# A Minibinder at the Tryptophan Site of a REJ Domain-Containing Protein

A tryptophan on one strand marked this site on a REJ domain-containing protein from Actinomycetota. A short stretch rich in proline followed it, and nearby strands presented aromatic side chains among acidic ones.

Target sequence: MSVPTLAPYLSSALDAELEEWGPLPEATGPVMATAGSTLWEEGDASVGIWECAAGPSYWKLDTHELVHIIAGHLTITPDDGTQFTLKTGDVALFPRGWSGTWELHETVRKVFAVF

Starting binder, 75 residues: NFVRALFEYYGLEYDGGPEDMTEEDVKKAVEALAEMGKKSKYAFRRAVSVVKRYLPDNPEALARFEELVEEVERQ

The tryptophan, Trp21, met the binder's Lys39, Ser40 and Ala43, where helix 2 turned into helix 3. Helix 1 lay along the target from Glu20 to Pro25, while helix 3 reached the aromatic strands and neighboring loops. All structures and outcomes described here were computed, and none was measured. Each candidate was made from the best design so far, called the parent sequence, and compared with it.

## The turn into helix 3

With tryptophan in place of Ser40, the binder's predicted affinity fell steeply. The small loop serine had rested against target Trp21, whereas the candidate could not be placed reliably on the target. The turn may have lacked room for an indole ring. Serine stayed.

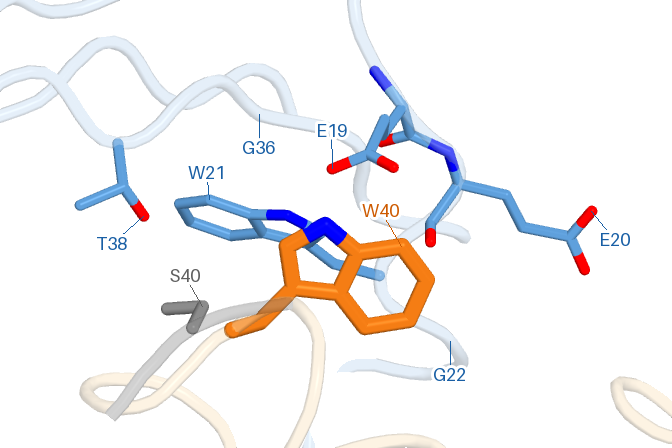
Tryptophan (orange) in place of Ser40 (gray), overlaid on the parent's pose, with target residues including Glu19, Trp21 and Thr38 in blue. These views use one predicted model apiece and draw its polar contacts as dashes; a bond that most other predictions lack is treated as absent in the text.

The computed affinity of the candidate with phenylalanine in place of Tyr42 sank below that of the parent sequence. On helix 3, tyrosine had fitted against target Trp50, Glu65, Phe112 and Val114, hydrogen-bonding to Glu65 and Lys110. Phenylalanine kept Phe112 and Val114 and reached Trp21, but made neither hydrogen bond, and binder Lys39 also lost contacts. A new salt bridge from binder Arg46 to target Glu65 apparently could not make up for the missing hydroxyl, and tyrosine remained.

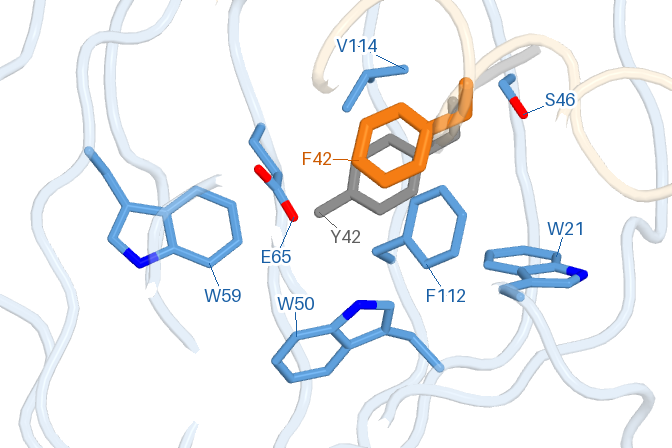
Phenylalanine in place of Tyr42, among target Trp21, Trp50, Glu65, Phe112 and Val114.

## The face of helix 3

Serine in place of Arg46 was a gain for predicted binding. Arginine had lain against target Glu26 and Trp59, forming a salt bridge with the glutamate. Serine hydrogen-bonded to Glu26 instead and touched Pro25. Binder Ala5 also reached target Pro23, and binder Arg53 no longer crowded the like charge of target Lys60. The shorter side chain perhaps allowed better seating, worth more than the salt bridge. Ser46 was carried forward.

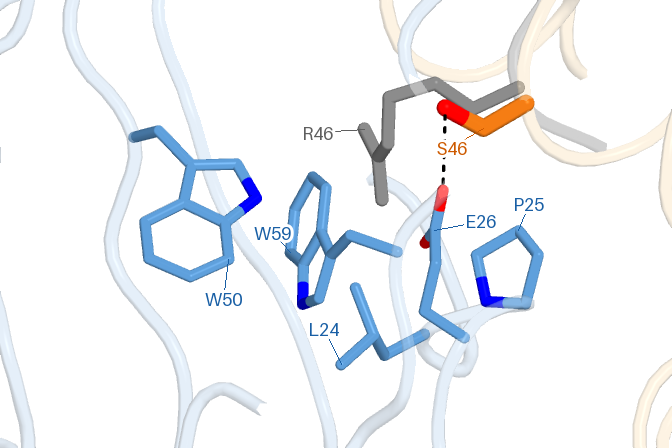
Serine in place of Arg46, beside target Pro25, Glu26 and Trp59.

The binder bearing asparagine in place of Lys41, tyrosine in place of Arg45 and phenylalanine in place of Ser46 was predicted to engage the target far less tightly than the parent sequence. Asn41 kept the contacts with target Glu41 and added a hydrogen bond to the Gly43 backbone. Tyr45, however, gave up a salt bridge to target Asp44, and Phe46 lost the hydrogen bond to Glu26 while reaching Trp59 and Leu61. Leaving those acidic groups without partners may have been costly, though no single edit could be blamed. All three were dropped.

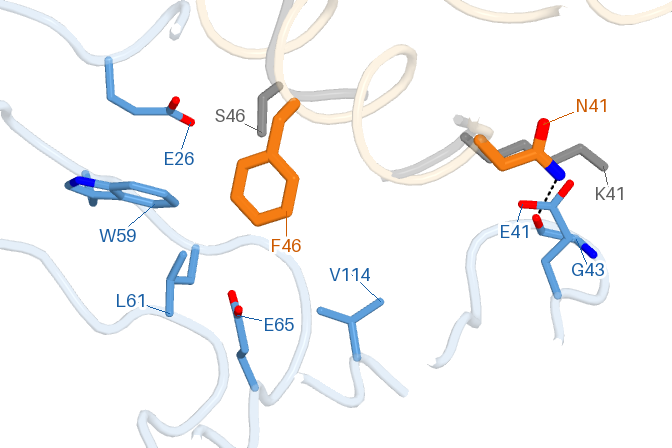
Phenylalanine in place of Ser46 and asparagine in place of Lys41, with target Glu26, Glu41, Gly43, Trp59 and Leu61.

When methionine was put in place of Ala43, modelled affinity rose. Alanine had only grazed target Trp21 and Pro25. Methionine settled against both and extended to Thr34, while binder Arg53 gained contact with target Lys60. The flexible, nonpolar chain probably filled space that a methyl group had left open. Met43 joined the parent sequence.

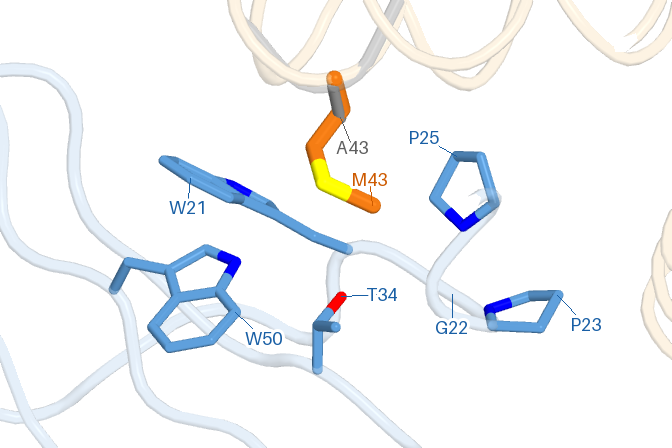
Methionine in place of Ala43, near target Trp21, Pro25 and Thr34.

## The target's prolines and the neighboring strand

The candidate with leucine in place of Ala47 had a lower predicted affinity than the parent sequence. Either residue touched target Pro25, but with leucine present, binder Phe2 lost its hold on Pro23, Leu24 and Pro25. Added bulk on helix 3 seemingly displaced that ring, outweighing gains such as a salt bridge from binder Lys39 to target Glu19. The edit was discarded.

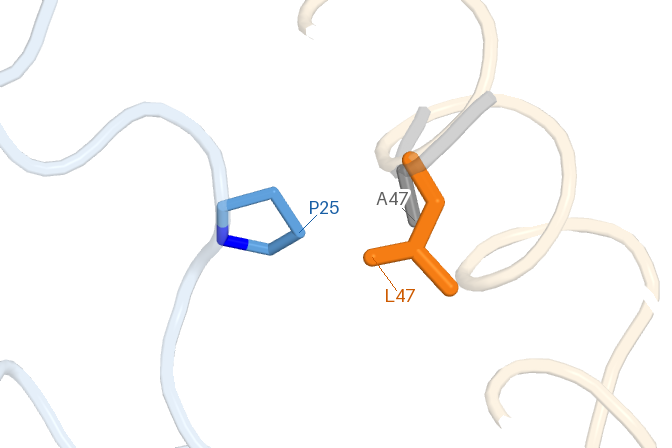
Leucine in place of Ala47, beside target Pro25.

Isoleucine in place of Phe2 was a large loss for computed binding. From helix 1, the ring had spanned target Pro23, Leu24 and Pro25, whereas isoleucine reached only Pro25. Hydrogen bonds from binder Tyr9 to target Glu20 and from the binder's Lys39 backbone to target Thr38 also vanished. Aromatic faces stack well on prolines, which may explain why a branched chain was a poor substitute. Phe2 was retained.

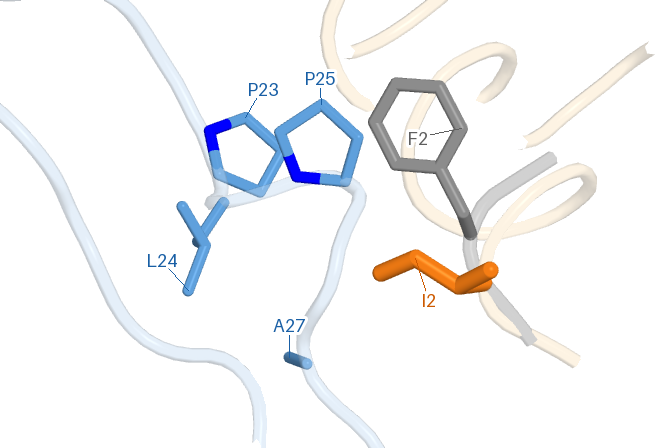
Isoleucine in place of Phe2, along target Pro23, Leu24 and Pro25.

With proline in place of Ser40, the binder was expected to hold the target much less tightly than the parent sequence did. Contact with target Trp21 survived and binder Lys41 gained contacts, but Phe2 and Ala5 left target Pro23, and Tyr9 lost its hydrogen bond to Glu20. Proline restricts the backbone, so a reshaped turn may have shifted helix 1. Serine again stayed.

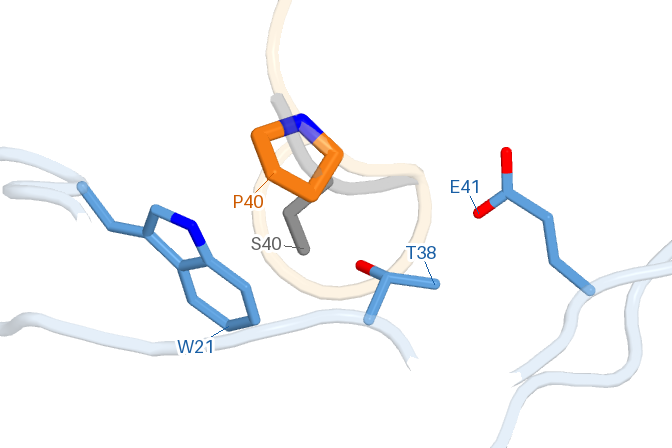
Proline in place of Ser40, with target Trp21, Thr38 and Glu41.

When the binder received glutamine in place of Arg4, histidine in place of Tyr9 and leucine in place of Lys52, predicted affinity fell sharply. His9 still lay on target Gly22 and Pro23 but lacked the longer tyrosine's hydrogen bond to Glu20. Positions 4 and 52 had no lasting target contact before or after. The missing bond was only one possible cause, and the set was rejected.

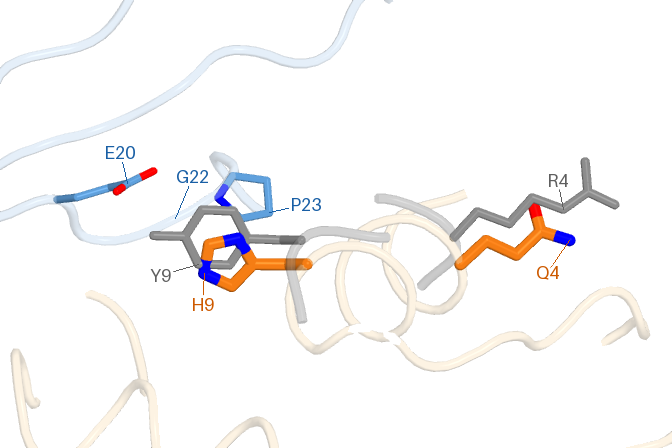
Histidine in place of Tyr9 and glutamine in place of Arg4, with target Glu20, Gly22 and Pro23.

The modelled affinity of the candidate with only glutamine in place of Arg4 sank far below that of the parent sequence. Neither side chain at this helix 1 position steadily touched the target, so contacts offered no explanation. The preceding loss therefore could not simply be assigned to His9. Arg4 was kept.

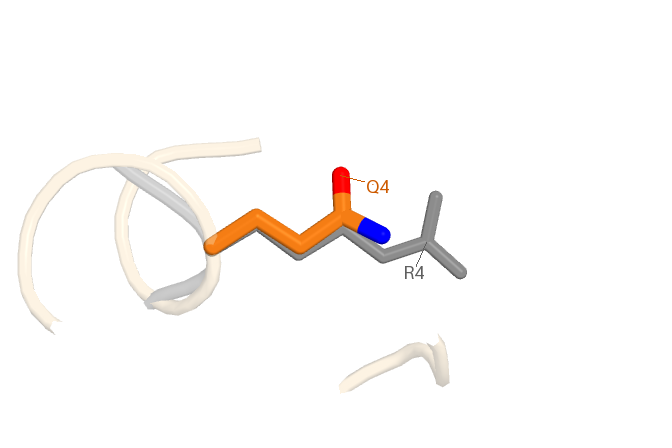
Glutamine in place of Arg4, with no target residue near enough to draw.

Together, isoleucine in place of Lys28, glycine in place of Ala47 and lysine in place of Glu60 were a gain for predicted binding. Binder positions 28 and 60, on helices 2 and 4, made no persistent target contact in either form. Gly47 merely brushed target Pro25, where alanine had rested more fully. A small residue there was consistent with the leucine result, but the contacts did not explain the gain and no edit was isolated. All three entered the parent sequence.

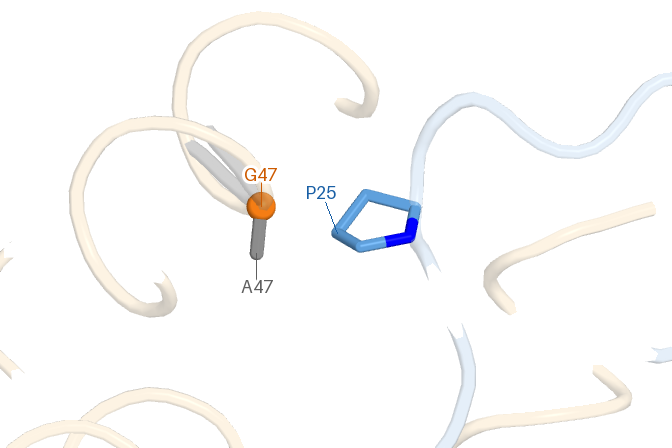
Glycine in place of Ala47, beside target Pro25.

The binder bearing isoleucine in place of Leu6 was computed to engage the target less tightly than the parent sequence. Isoleucine actually made fuller contact with target Pro23, which leucine had only skimmed. The cause may instead have lain within helix 1, since side chains that branch next to the backbone suit helices less well. Leucine remained.

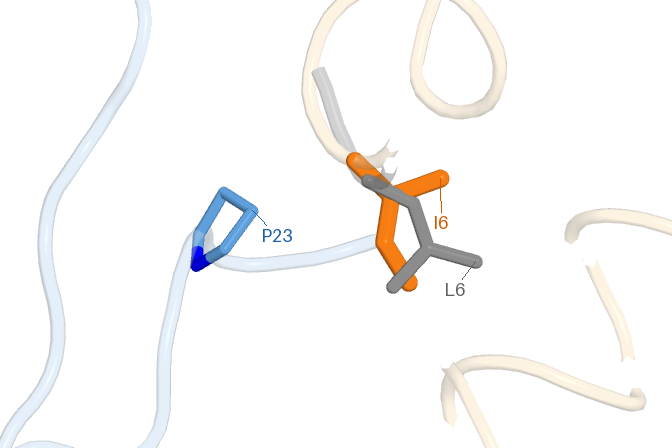
Isoleucine in place of Leu6, beside target Pro23.

## The acidic loops beside helix 3

When arginine was put in place of Ser49, predicted affinity held about level. Serine had scarcely reached target Lys60 and Asp62. Arginine formed salt bridges with Glu26 and Asp62 and hydrogen-bonded to the target's Lys60 backbone, while binder Arg45 also paired with Asp62. The cost of shedding water and ordering long side chains may have cancelled these attractions. The parent sequence stood.

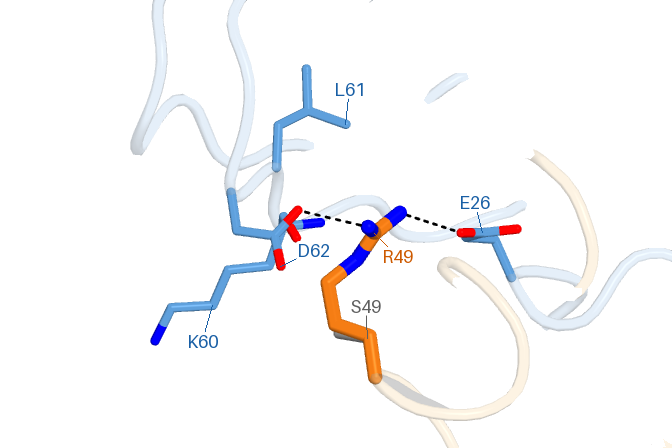
Arginine in place of Ser49, among target Glu26, Lys60 and Asp62.

The candidate with glutamate in place of Asp20, alanine in place of Glu31 and arginine in place of Ser49 stayed roughly even with the parent sequence in computed affinity. Binder positions 20, in a loop, and 31, on helix 2, had no steady partners on the target. The same salt bridges appeared, and binder Arg45 reached target Thr63, but Arg53 lost contact with target Lys60. Extra charge pairs again brought no evident benefit, and the edits were not kept.

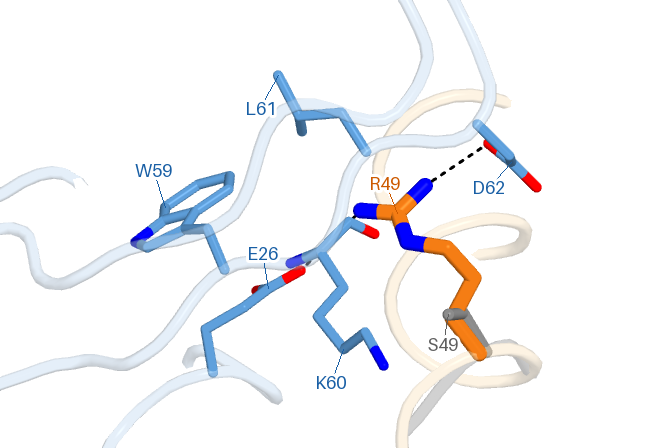
Arginine in place of Ser49, with target Glu26, Trp59, Lys60 and Asp62.

## Across the target's strands

The combination of serine in place of Lys41, alanine in place of Met43 and phenylalanine in place of Val51 was a loss for modelled binding. Ser41 hydrogen-bonded to target Glu41 but lacked lysine's packing against it. Ala43 gave up target Thr34 and most contact with Trp21, while position 51 stayed off the interface. Binder Lys39 also lost its backbone bond to target Thr38. Given its earlier benefit alone, removing methionine probably contributed. The set was discarded.

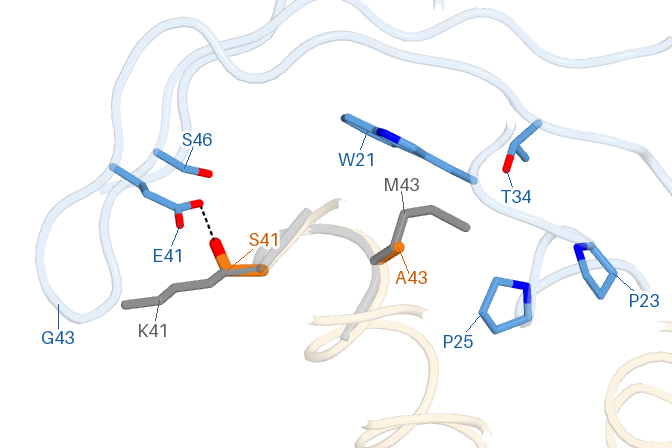
Alanine in place of Met43 and serine in place of Lys41, with target Trp21, Pro25, Thr34 and Glu41.

The binder bearing leucine in place of Tyr9, leucine in place of Met36 and arginine in place of Tyr42 was predicted to bind far less tightly than the parent sequence. Leu9 kept only target Pro23, while position 36 on helix 2 remained a glancing contact. Arg42 formed a salt bridge with target Glu65, but lost Trp50 and Val114 and brought positive charge close to Lys110. Poorer packing, repulsion and lost hydrogen bonds could each have mattered. None of the edits was adopted.

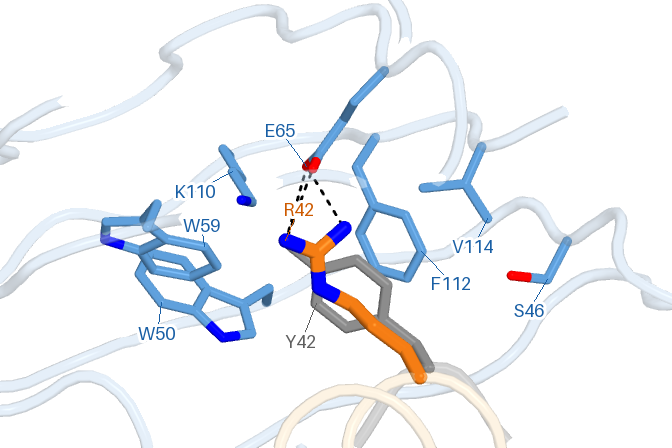
Arginine in place of Tyr42, among target Trp50, Glu65, Lys110, Phe112 and Val114.

With leucine in place of Phe2, threonine in place of Tyr9 and asparagine in place of Lys39, expected affinity fell greatly. Leu2 hardly reached target Pro25, and Thr9 had no stable contact. Lys39 had lain along target Glu19 and Trp21 and hydrogen-bonded to Thr38 and the Glu20 backbone, whereas asparagine only brushed that surface. The smaller side chains seemingly stripped away more than new hydrogen bonds from helix 3 could replace. The parent sequence was unchanged.

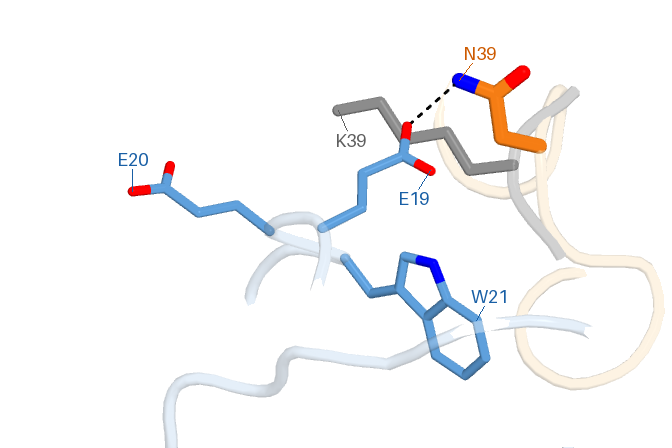
Asparagine in place of Lys39, beside target Glu19, Glu20 and Trp21.

## The whole interface

The best design carried isoleucine in place of Lys28, methionine in place of Ala43, serine in place of Arg46, glycine in place of Ala47 and lysine in place of Glu60. Its predicted binding was far better than the starting binder's, and its interface was modelled with confidence.

Final sequence: NFVRALFEYYGLEYDGGPEDMTEEDVKIAVEALAEMGKKSKYMFRSGVSVVKRYLPDNPKALARFEELVEEVERQ

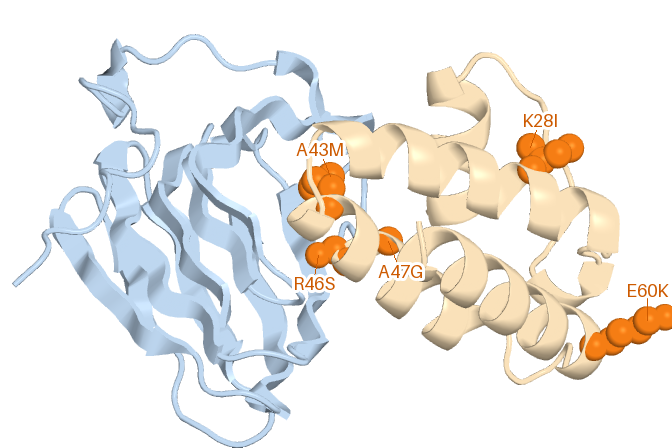
The final complex, with the target pale blue, the binder pale orange and side chains that differ from the start as orange spheres.

The predictions favored a binder with an aromatic ring at position 2, across the target's prolines, and tyrosine at 42, combining nonpolar packing with hydrogen bonds to target Glu65 and Lys110. They preferred methionine's nonpolar reach at 43 beside target Trp21, a small hydrogen-bonding residue at 46 beside target Glu26, serine at 40 and little bulk at 47. Binder Tyr9, Lys39, Lys41 and Arg45 supplied both packing and polar contacts, though each was changed only alongside other edits. Arg4 and Leu6 were preferred for reasons the contacts did not reveal.

The predictions disfavored bulk or proline in the turn, leucine at 47, and removal of the ring at 2 or the hydroxyl at 42. Additional salt bridges from position 49 offered no computed advantage.